The target is a PsbP C-terminal domain-containing protein from flowering plants (Mesangiospermae), and the sequence used here may be a single domain of it. The site spans a helix near the start of the chain, the neighboring strands and the loops beside them.

Target sequence: MESFGKVEEFAETLVSGLDRSWQRPAGVAAKLISCKSSNGFYNIEYTLQKPGESCRHIFSKIGMANNGYYNRLFTVTGQFMEEETDKYSSSVQKTVSSFKFT

The binder is a nanobody of 120 residues, which starts as: QVQLQESGGGLVQAGGSLRLSCAASGSDFFILGMGWYRQAPGKQRELVAAINSRGGINYANSVKGRFTISRDNAANTVYLQMNSLKPEDTAVYYCNVLAFDEDYHFNMYWGQGTQVTVSS

A model of the two together, with the target as the first chain:
Amino acid sequence: MESFGKVEEFAETLVSGLDRSWQRPAGVAAKLISCKSSNGFYNIEYTLQKPGESCRHIFSKIGMANNGYYNRLFTVTGQFMEEETDKYSSSVQKTVSSFKFT
Amino acid sequence: QVQLQESGGGLVQAGGSLRLSCAASGSDFFILGMGWYRQAPGKQRELVAAINSRGGINYANSVKGRFTISRDNAANTVYLQMNSLKPEDTAVYYCNVLAFDEDYHFNMYWGQGTQVTVSS
Repeated sequence: MESFGKVEEFAETLVSGLDRSWQRPAGVAAKLISCKSSNGFYNIEYTLQKPGESCRHIFSKIGMANNGYYNRLFTVTGQFMEEETDKYSSSVQKTVSSFKFT
Repeated sequence: QVQLQESGGGLVQAGGSLRLSCAASGSDFFILGMGWYRQAPGKQRELVAAINSRGGINYANSVKGRFTISRDNAANTVYLQMNSLKPEDTAVYYCNVLAFDEDYHFNMYWGQGTQVTVSS
């Protein structure tokens, strides 16, 4: 993962690249919530909201593994609508954060 | 989807230079990072250089001071200037792109590779 920058740079690049709220007409709004590097994985928490739609809350765990020929990206992503935070946030975060290479 | 078009490989004498190019094209994607990997016969593919969209750069120790990565953001194109080439730089060089698609999935894309051969 560090070949693409430190986790903070990666997360800022992701959010600034996704965010189109400055356009006219406005595009998707992206907001970084948190990021952490742990055990060779990048863990990113952010929100996405298209104009006139519900906000999506996203947890992504991103890592790389060599398959004997080249490095391959592995991503586990969980998401829920912000109005469903009380119902889903804990279980989605637990599920995504539990992903590991053995 | 992202398509990658590589160019600039070839045969060169030791001490020579080559410049590799990789253009990313497609619809509804955002590039998080671009870079170059290489694979010599019988070896694993290794990082050579990477550049993110904010201009952060990472080089393999074996190429620092000899290779320079750069990016044209308007053209979604990454370059690798390879100077002071050595026979041990002989490999297939692959363009690599990390991107989001329109459904906000992370995807890693690879070029088909371009041969670089450095003769002594």

Both chains are numbered sequentially, with no antibody numbering scheme. None of these binders was made or tested, so every structure and outcome is a prediction. Each mutant is compared with the parent, meaning the best design so far.

With glutamate in place of Asn52, in the binder's CDR2, predicted affinity falls. The asparagine only grazes target Phe4, Gly5, Glu9 and Thr13, and the mutant cannot be placed reliably on the target. A negative charge near Glu9 may be the trouble.

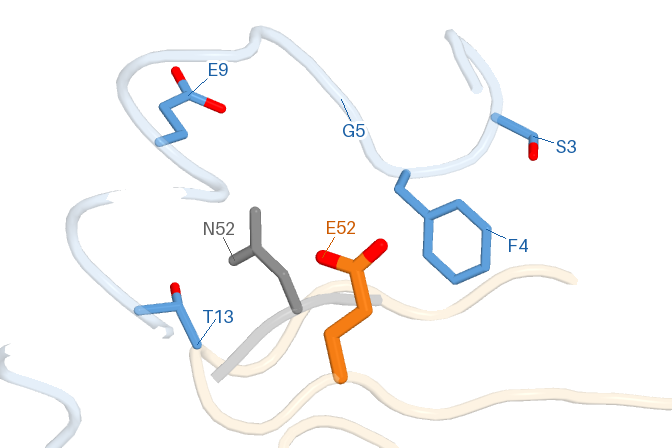
Glutamate (orange) in place of Asn52 (gray), with target residues including Phe4, Glu9 and Thr13 in blue. These views use one predicted model apiece and draw its polar contacts as dashes; some don't hold up in repeat predictions, and the text doesn't count them.

Aspartate in place of Leu98, in CDR3, ranks lower. The leucine rests against a greasy cluster of target Phe4, Phe10 and Leu73, where burying a carboxylate would probably be costly. No convincing complex emerges for the mutant.

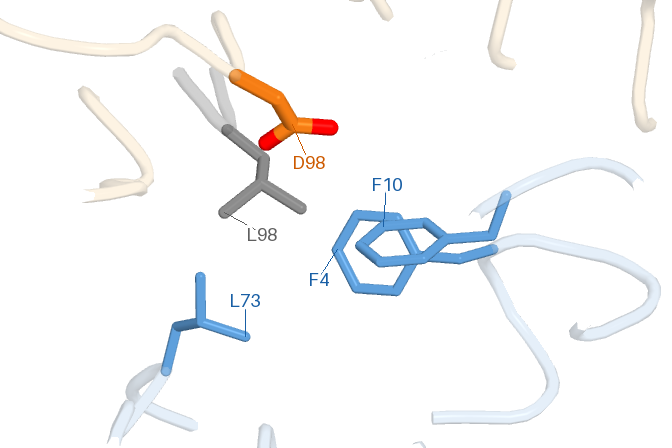
Aspartate in place of Leu98, with target Phe4, Phe10 and Leu73.

Phenylalanine in place of Leu32, in CDR1, is predicted to be tolerated, with no real gain, so the parent stays. The ring keeps the contacts with target Thr13 and Leu14 and adds Phe10. Binder Leu98, however, loses Phe10 and Leu73, while binder Phe106 trades Leu14 for Leu73. The extra bulk seems merely to redistribute the packing.

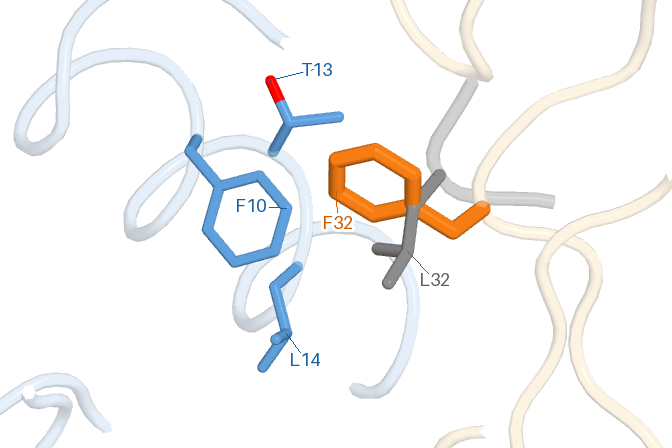
Phenylalanine in place of Leu32, with target Phe10, Thr13 and Leu14.

Glutamine in place of Phe30 is expected to give a weaker binder. This CDR1 ring lies over Gly17 of the target helix, and without it the binding arrangement becomes uncertain. Glycine leaves an open patch on a helix, which a flat ring plausibly covers better than a flexible amide.

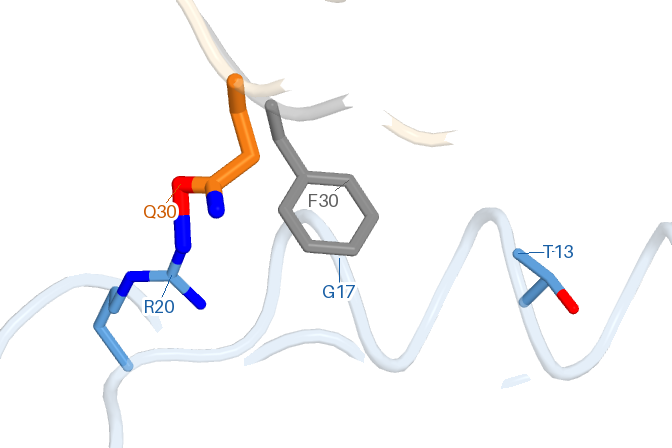
Glutamine in place of Phe30, with target Thr13, Gly17 and Arg20.

Glycine in place of Leu98 ranks worse. The side chain that met target Phe4, Phe10 and Leu73 is gone, and the mutant finds no dependable fit. Together with the aspartate result, this suggests that the position needs nonpolar bulk, beyond simply being uncharged.

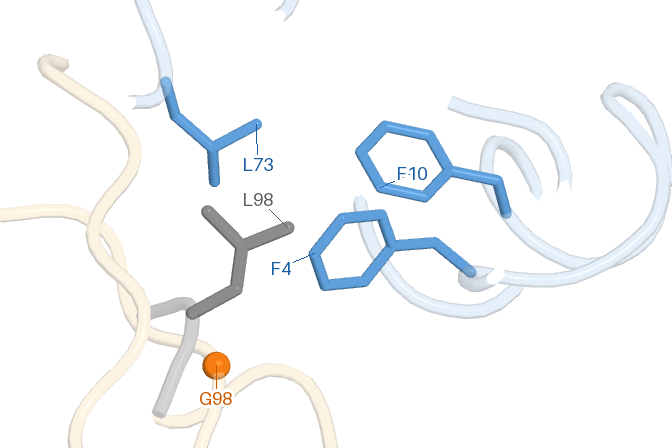
Glycine in place of Leu98, with target Phe4, Phe10 and Leu73.

With alanine in place of Phe100, in CDR3, predicted affinity rises, and the mutant becomes the parent. The phenylalanine touched target Leu14 and Leu18, whereas alanine hardly reaches Leu14. Elsewhere, binder Phe30 gains Leu14 and binder Ala50 meets target Ser3. Perhaps the large ring kept its neighbors from settling: a residue can make contacts and still be a poor use of the space.

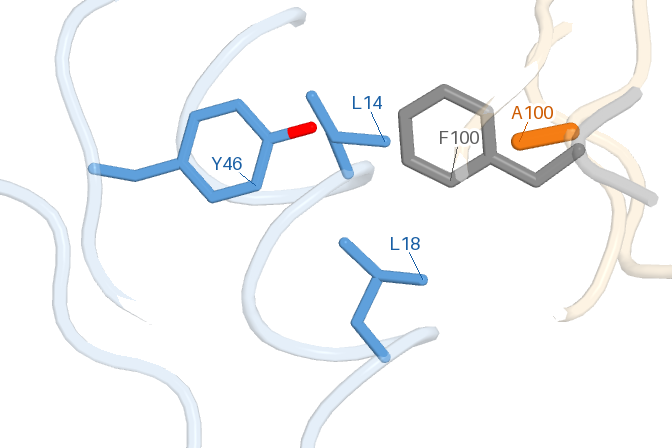
Alanine in place of Phe100, with target Leu14, Leu18 and Tyr46.

Methionine in place of Tyr104, also in CDR3, ranks far higher and is carried forward. It retains the tyrosine's contacts with target Leu18 and Leu48 and adds Tyr46 and Ile58 on the strands. A slender, flexible, nonpolar chain can probably follow this surface more closely than a rigid ring.

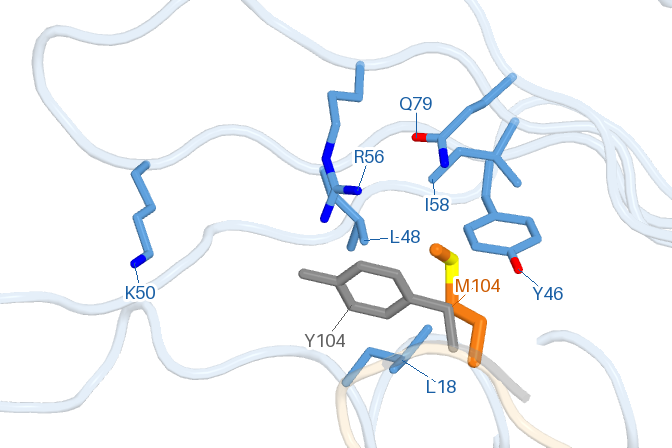
Methionine in place of Tyr104, with target residues including Leu18, Tyr46, Leu48 and Ile58.

Valine in place of Asn107 is predicted to be very damaging. Either residue at this CDR3 position only brushes target Leu73, although binder Trp110 loses its contact with target Tyr70 in the mutant. The contacts do little to explain so large a drop.

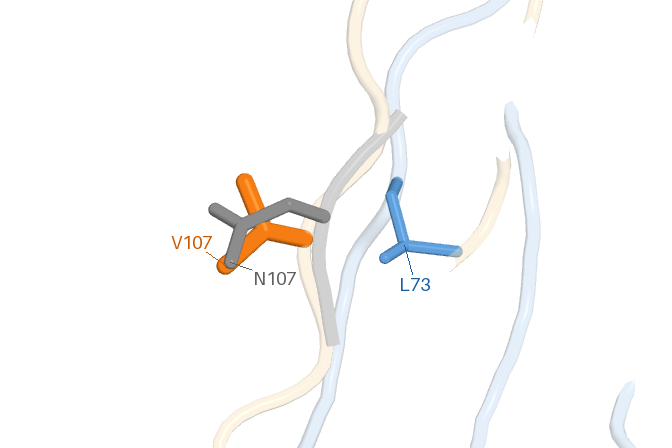
Valine in place of Asn107, with target Leu73.

Isoleucine in place of Leu32 ranks lower. In the current parent, the leucine reaches target Phe10 as well as Thr13 and Leu14. Isoleucine exchanges Phe10 for Gly17, and binder Arg54 picks up Thr13. The tolerated phenylalanine also reached Phe10, so branching next to the backbone may give the side chain a less suitable shape.

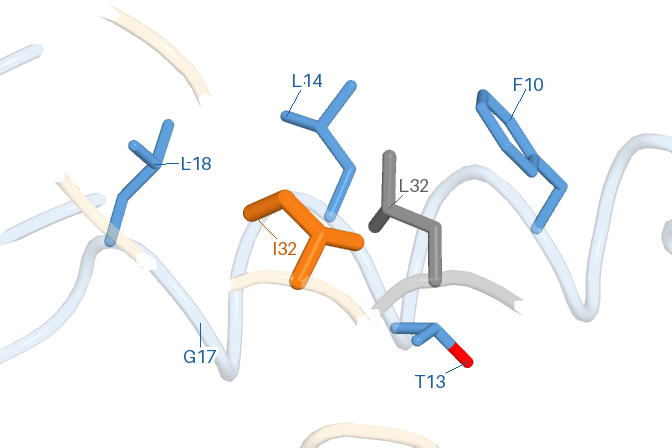
Isoleucine in place of Leu32, with target residues including Phe10, Thr13, Leu14 and Gly17.

With tyrosine in place of Asn96, at the base of CDR3, predicted affinity falls sharply. The ring presses against target Phe4, which the asparagine scarcely met, and CDR2 gains contacts along the helix. But binder Phe30 loses target Leu14 and Gly17, and binder Leu32 loses Phe10. Fitting the tyrosine in appears to cost CDR1 its hold.

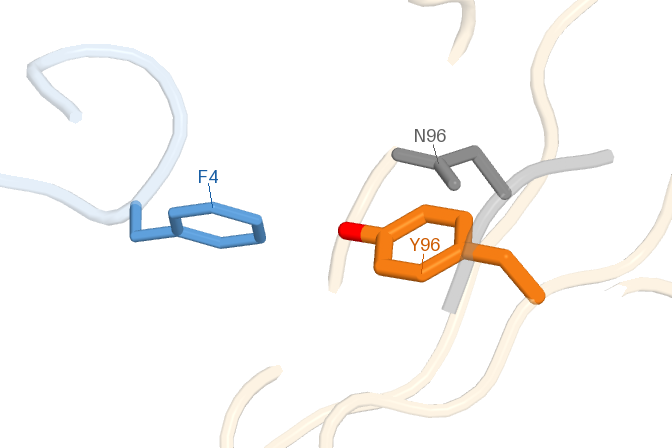
Tyrosine in place of Asn96, with target Phe4.

Serine in place of Asn58, in CDR2, leaves the ranking about unchanged and is not adopted. The asparagine forms a hydrogen bond to the backbone of target Ser3, while the shorter serine just skims Glu2 and Ser3. That bond seems dispensable, at least with a small polar replacement.

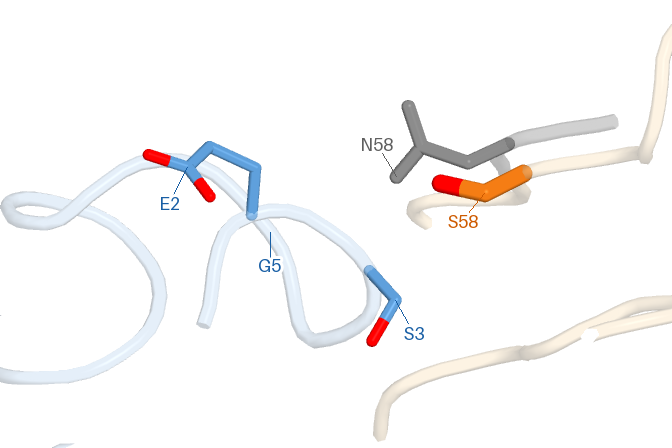
Serine in place of Asn58, with target Glu2, Ser3 and Gly5.

Isoleucine in place of Leu98 is predicted to be advantageous and joins the parent. It stays against target Phe4 and Leu73 and gives up Phe10, which binder Phe106 now contacts. Binder Ala50 moves from target Ser3 to Phe4 and binder Met108 gains Arg72, though a backbone hydrogen bond between binder Arg45 and target Tyr69 is lost. Unlike aspartate or glycine, isoleucine preserves the nonpolar bulk, and its shape may let the surrounding residues fit better.

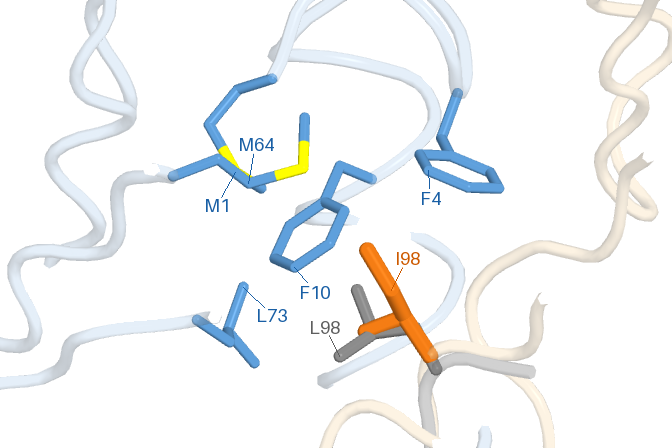
Isoleucine in place of Leu98, with target residues including Phe4, Phe10 and Leu73.

Serine in place of Arg54, in CDR2, is expected to make a much weaker binder. The arginine lies along target Glu9, Glu12 and Thr13, while serine keeps only a faint touch on Thr13. Binder Asn58 and Phe106 lose contacts too. Both length and positive charge probably matter beside this acidic stretch of helix.

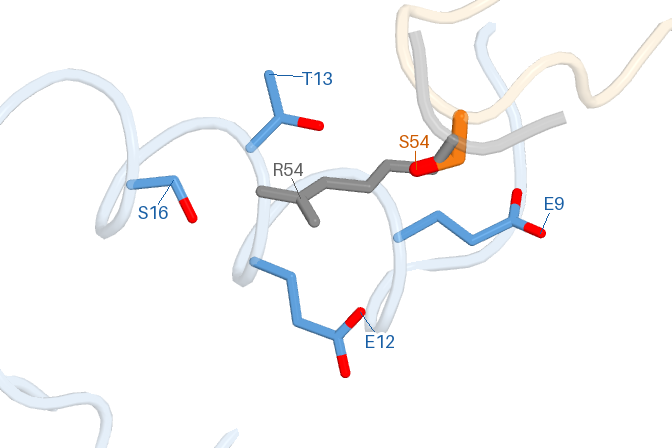
Serine in place of Arg54, with target Glu9, Glu12, Thr13 and Ser16.

Aspartate in place of Asn52 ranks far worse. In this parent, the asparagine forms hydrogen bonds to target Glu9 and the backbone of Phe4. Aspartate sits against Thr13 instead, the nanobody shifts, and CDR1 loses contacts with the helix. Aspartate is almost the same size but lacks the amide's hydrogen bond donor, and, like the earlier glutamate, it may be repelled by Glu9.

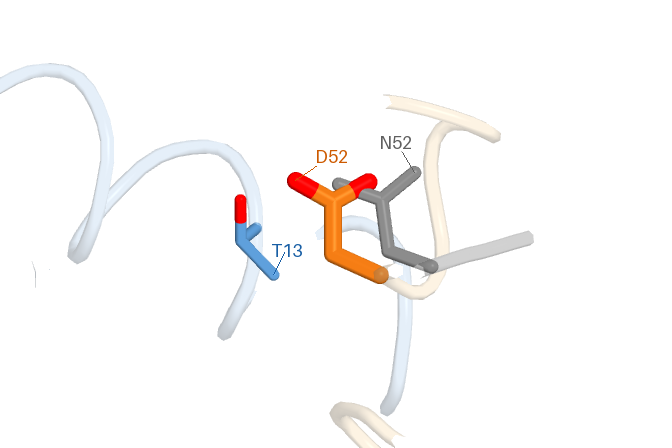
Aspartate in place of Asn52, with target Thr13 and the parent overlaid on the mutant's pose.

Isoleucine in place of Gly56 lowers predicted affinity. This CDR2 glycine is just within reach of target Glu9, and isoleucine finds no consistent partner. The nanobody repositions, gaining hydrogen bonds from its Ser53 to the helix while Phe30 and Leu32 lose packing there. The loop may need glycine's small size or backbone freedom.

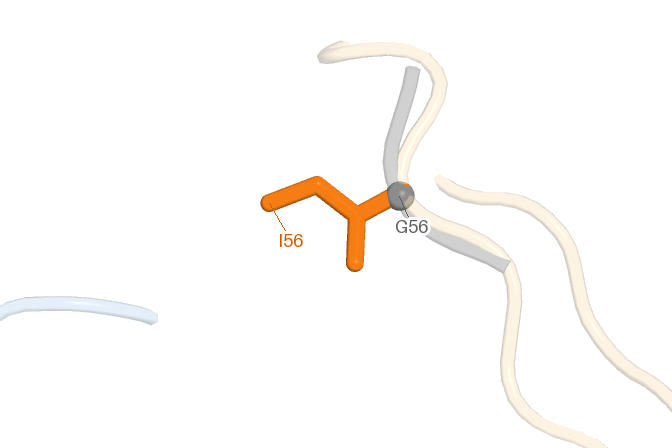
Isoleucine in place of Gly56, with the parent overlaid on the mutant's pose and no target residue near enough to show.

Proline in place of Asn96 ranks much lower. Neither residue does more than graze target Phe4. Binder Tyr37 and Met108 gain contact with that ring, but Met108 loses target Arg72 and binder Phe106 loses Ser60. Since tyrosine also fared badly, the asparagine may help set the shape of CDR3.

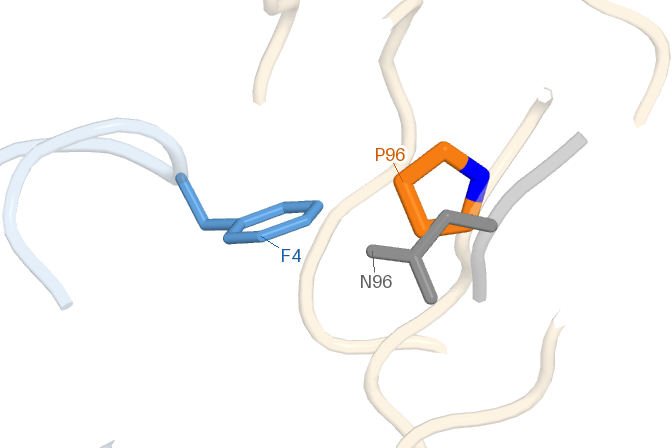
Proline in place of Asn96, with target Phe4.

With lysine in place of Ile31, in CDR1, predicted affinity falls steeply. The isoleucine has only marginal contact with target Thr13, yet the mutant yields no trustworthy complex. Direct contacts do not account for this, and the isoleucine may instead support its own loop.

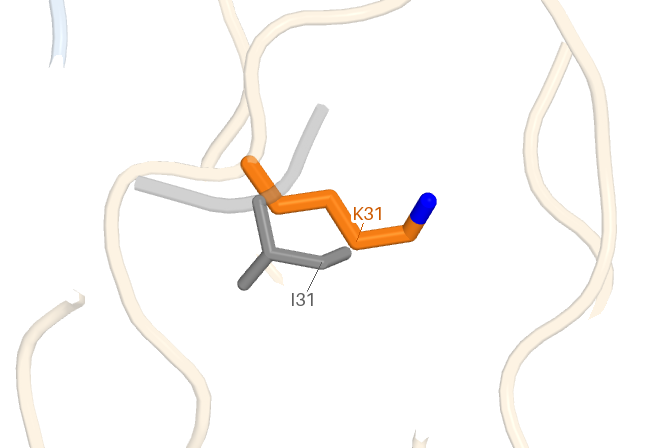
Lysine in place of Ile31, with the mutant overlaid on the parent's pose and no target residue near enough to show.

Asparagine in place of Met108, in CDR3, is predicted to be damaging. Methionine spreads across target Met64, Asn71, Arg72 and Leu73. Asparagine offers a hydrogen bond to the Asn71 backbone, and binder Ser53 gains one to target Thr13, but these apparently cannot repay the loss of broad packing.

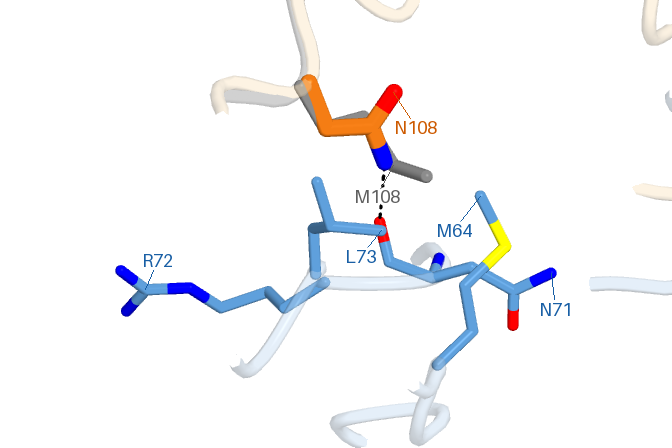
Asparagine in place of Met108, with target Met64, Asn71, Arg72 and Leu73.

Histidine in place of Asn58 ranks far lower. It still touches target Ser3 but lacks this parent's hydrogen bonds to the Glu2 and Ser3 backbone. Binder Phe106 loses target Phe10 and Ser60, and binder Trp110 loses its bond to Asn71, although binder Arg45 regains its bond to Tyr69. Because serine was tolerated in an earlier parent, the ring's bulk is a likelier cause than the missing bonds alone.

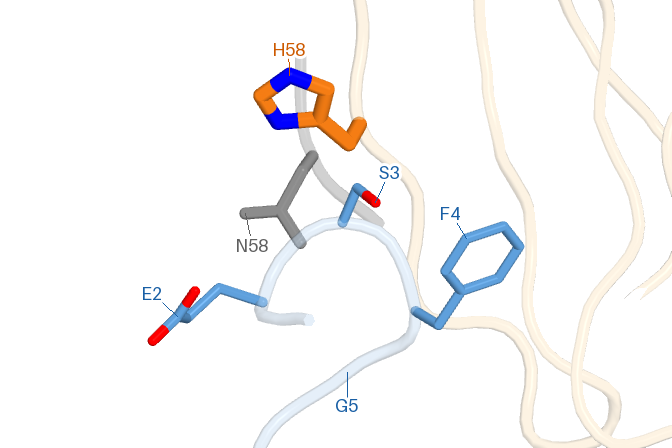
Histidine in place of Asn58, with target Glu2, Ser3, Phe4 and Gly5.

The best design combines isoleucine in place of Leu98, alanine in place of Phe100 and methionine in place of Tyr104. It ranks far better than the starting nanobody, and its interface is predicted with confidence.

Final sequence: QVQLQESGGGLVQAGGSLRLSCAASGSDFFILGMGWYRQAPGKQRELVAAINSRGGINYANSVKGRFTISRDNAANTVYLQMNSLKPEDTAVYYCNVIAADEDMHFNMYWGQGTQVTVSS

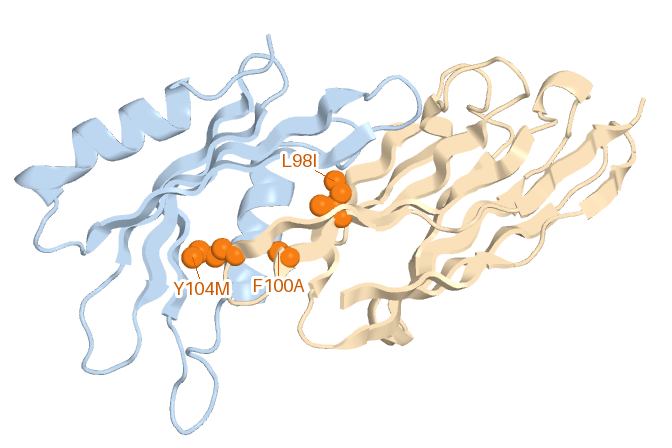
The final complex, with the target in pale blue, the binder in pale orange and the mutated side chains as orange spheres.

The predictions favor a binder whose CDR3 lays well-fitted nonpolar side chains across the target's hydrophobic surface. Binder Ile98 covers target Phe4 and Leu73, and flexible Met104 reaches Leu18, Tyr46, Leu48 and Ile58, with a small residue preferred at binder position 100. Binder Met108 packs around target Met64 and Leu73. Binder Phe106 bridges helix and strands, and framework Arg45 and Trp110 meet target Tyr70, though these were never varied.

Along the helix, the favored CDR1 has a ring at position 30 over target Gly17 and leucine or phenylalanine at 32. CDR2 supplies the polar side of the interface: a neutral amide at 52, a long positive side chain at 54 beside target Glu9 and Glu12, and a compact polar residue at 58.

The predictions argue against acids at binder positions 52 and 98, emptying position 98, polar replacements for Phe30 or Met108, and rings at 58 or 96. They also favor keeping binder Ile31, Gly56, Asn96 and Asn107, which hardly touch the target but where every replacement tried lowers predicted affinity.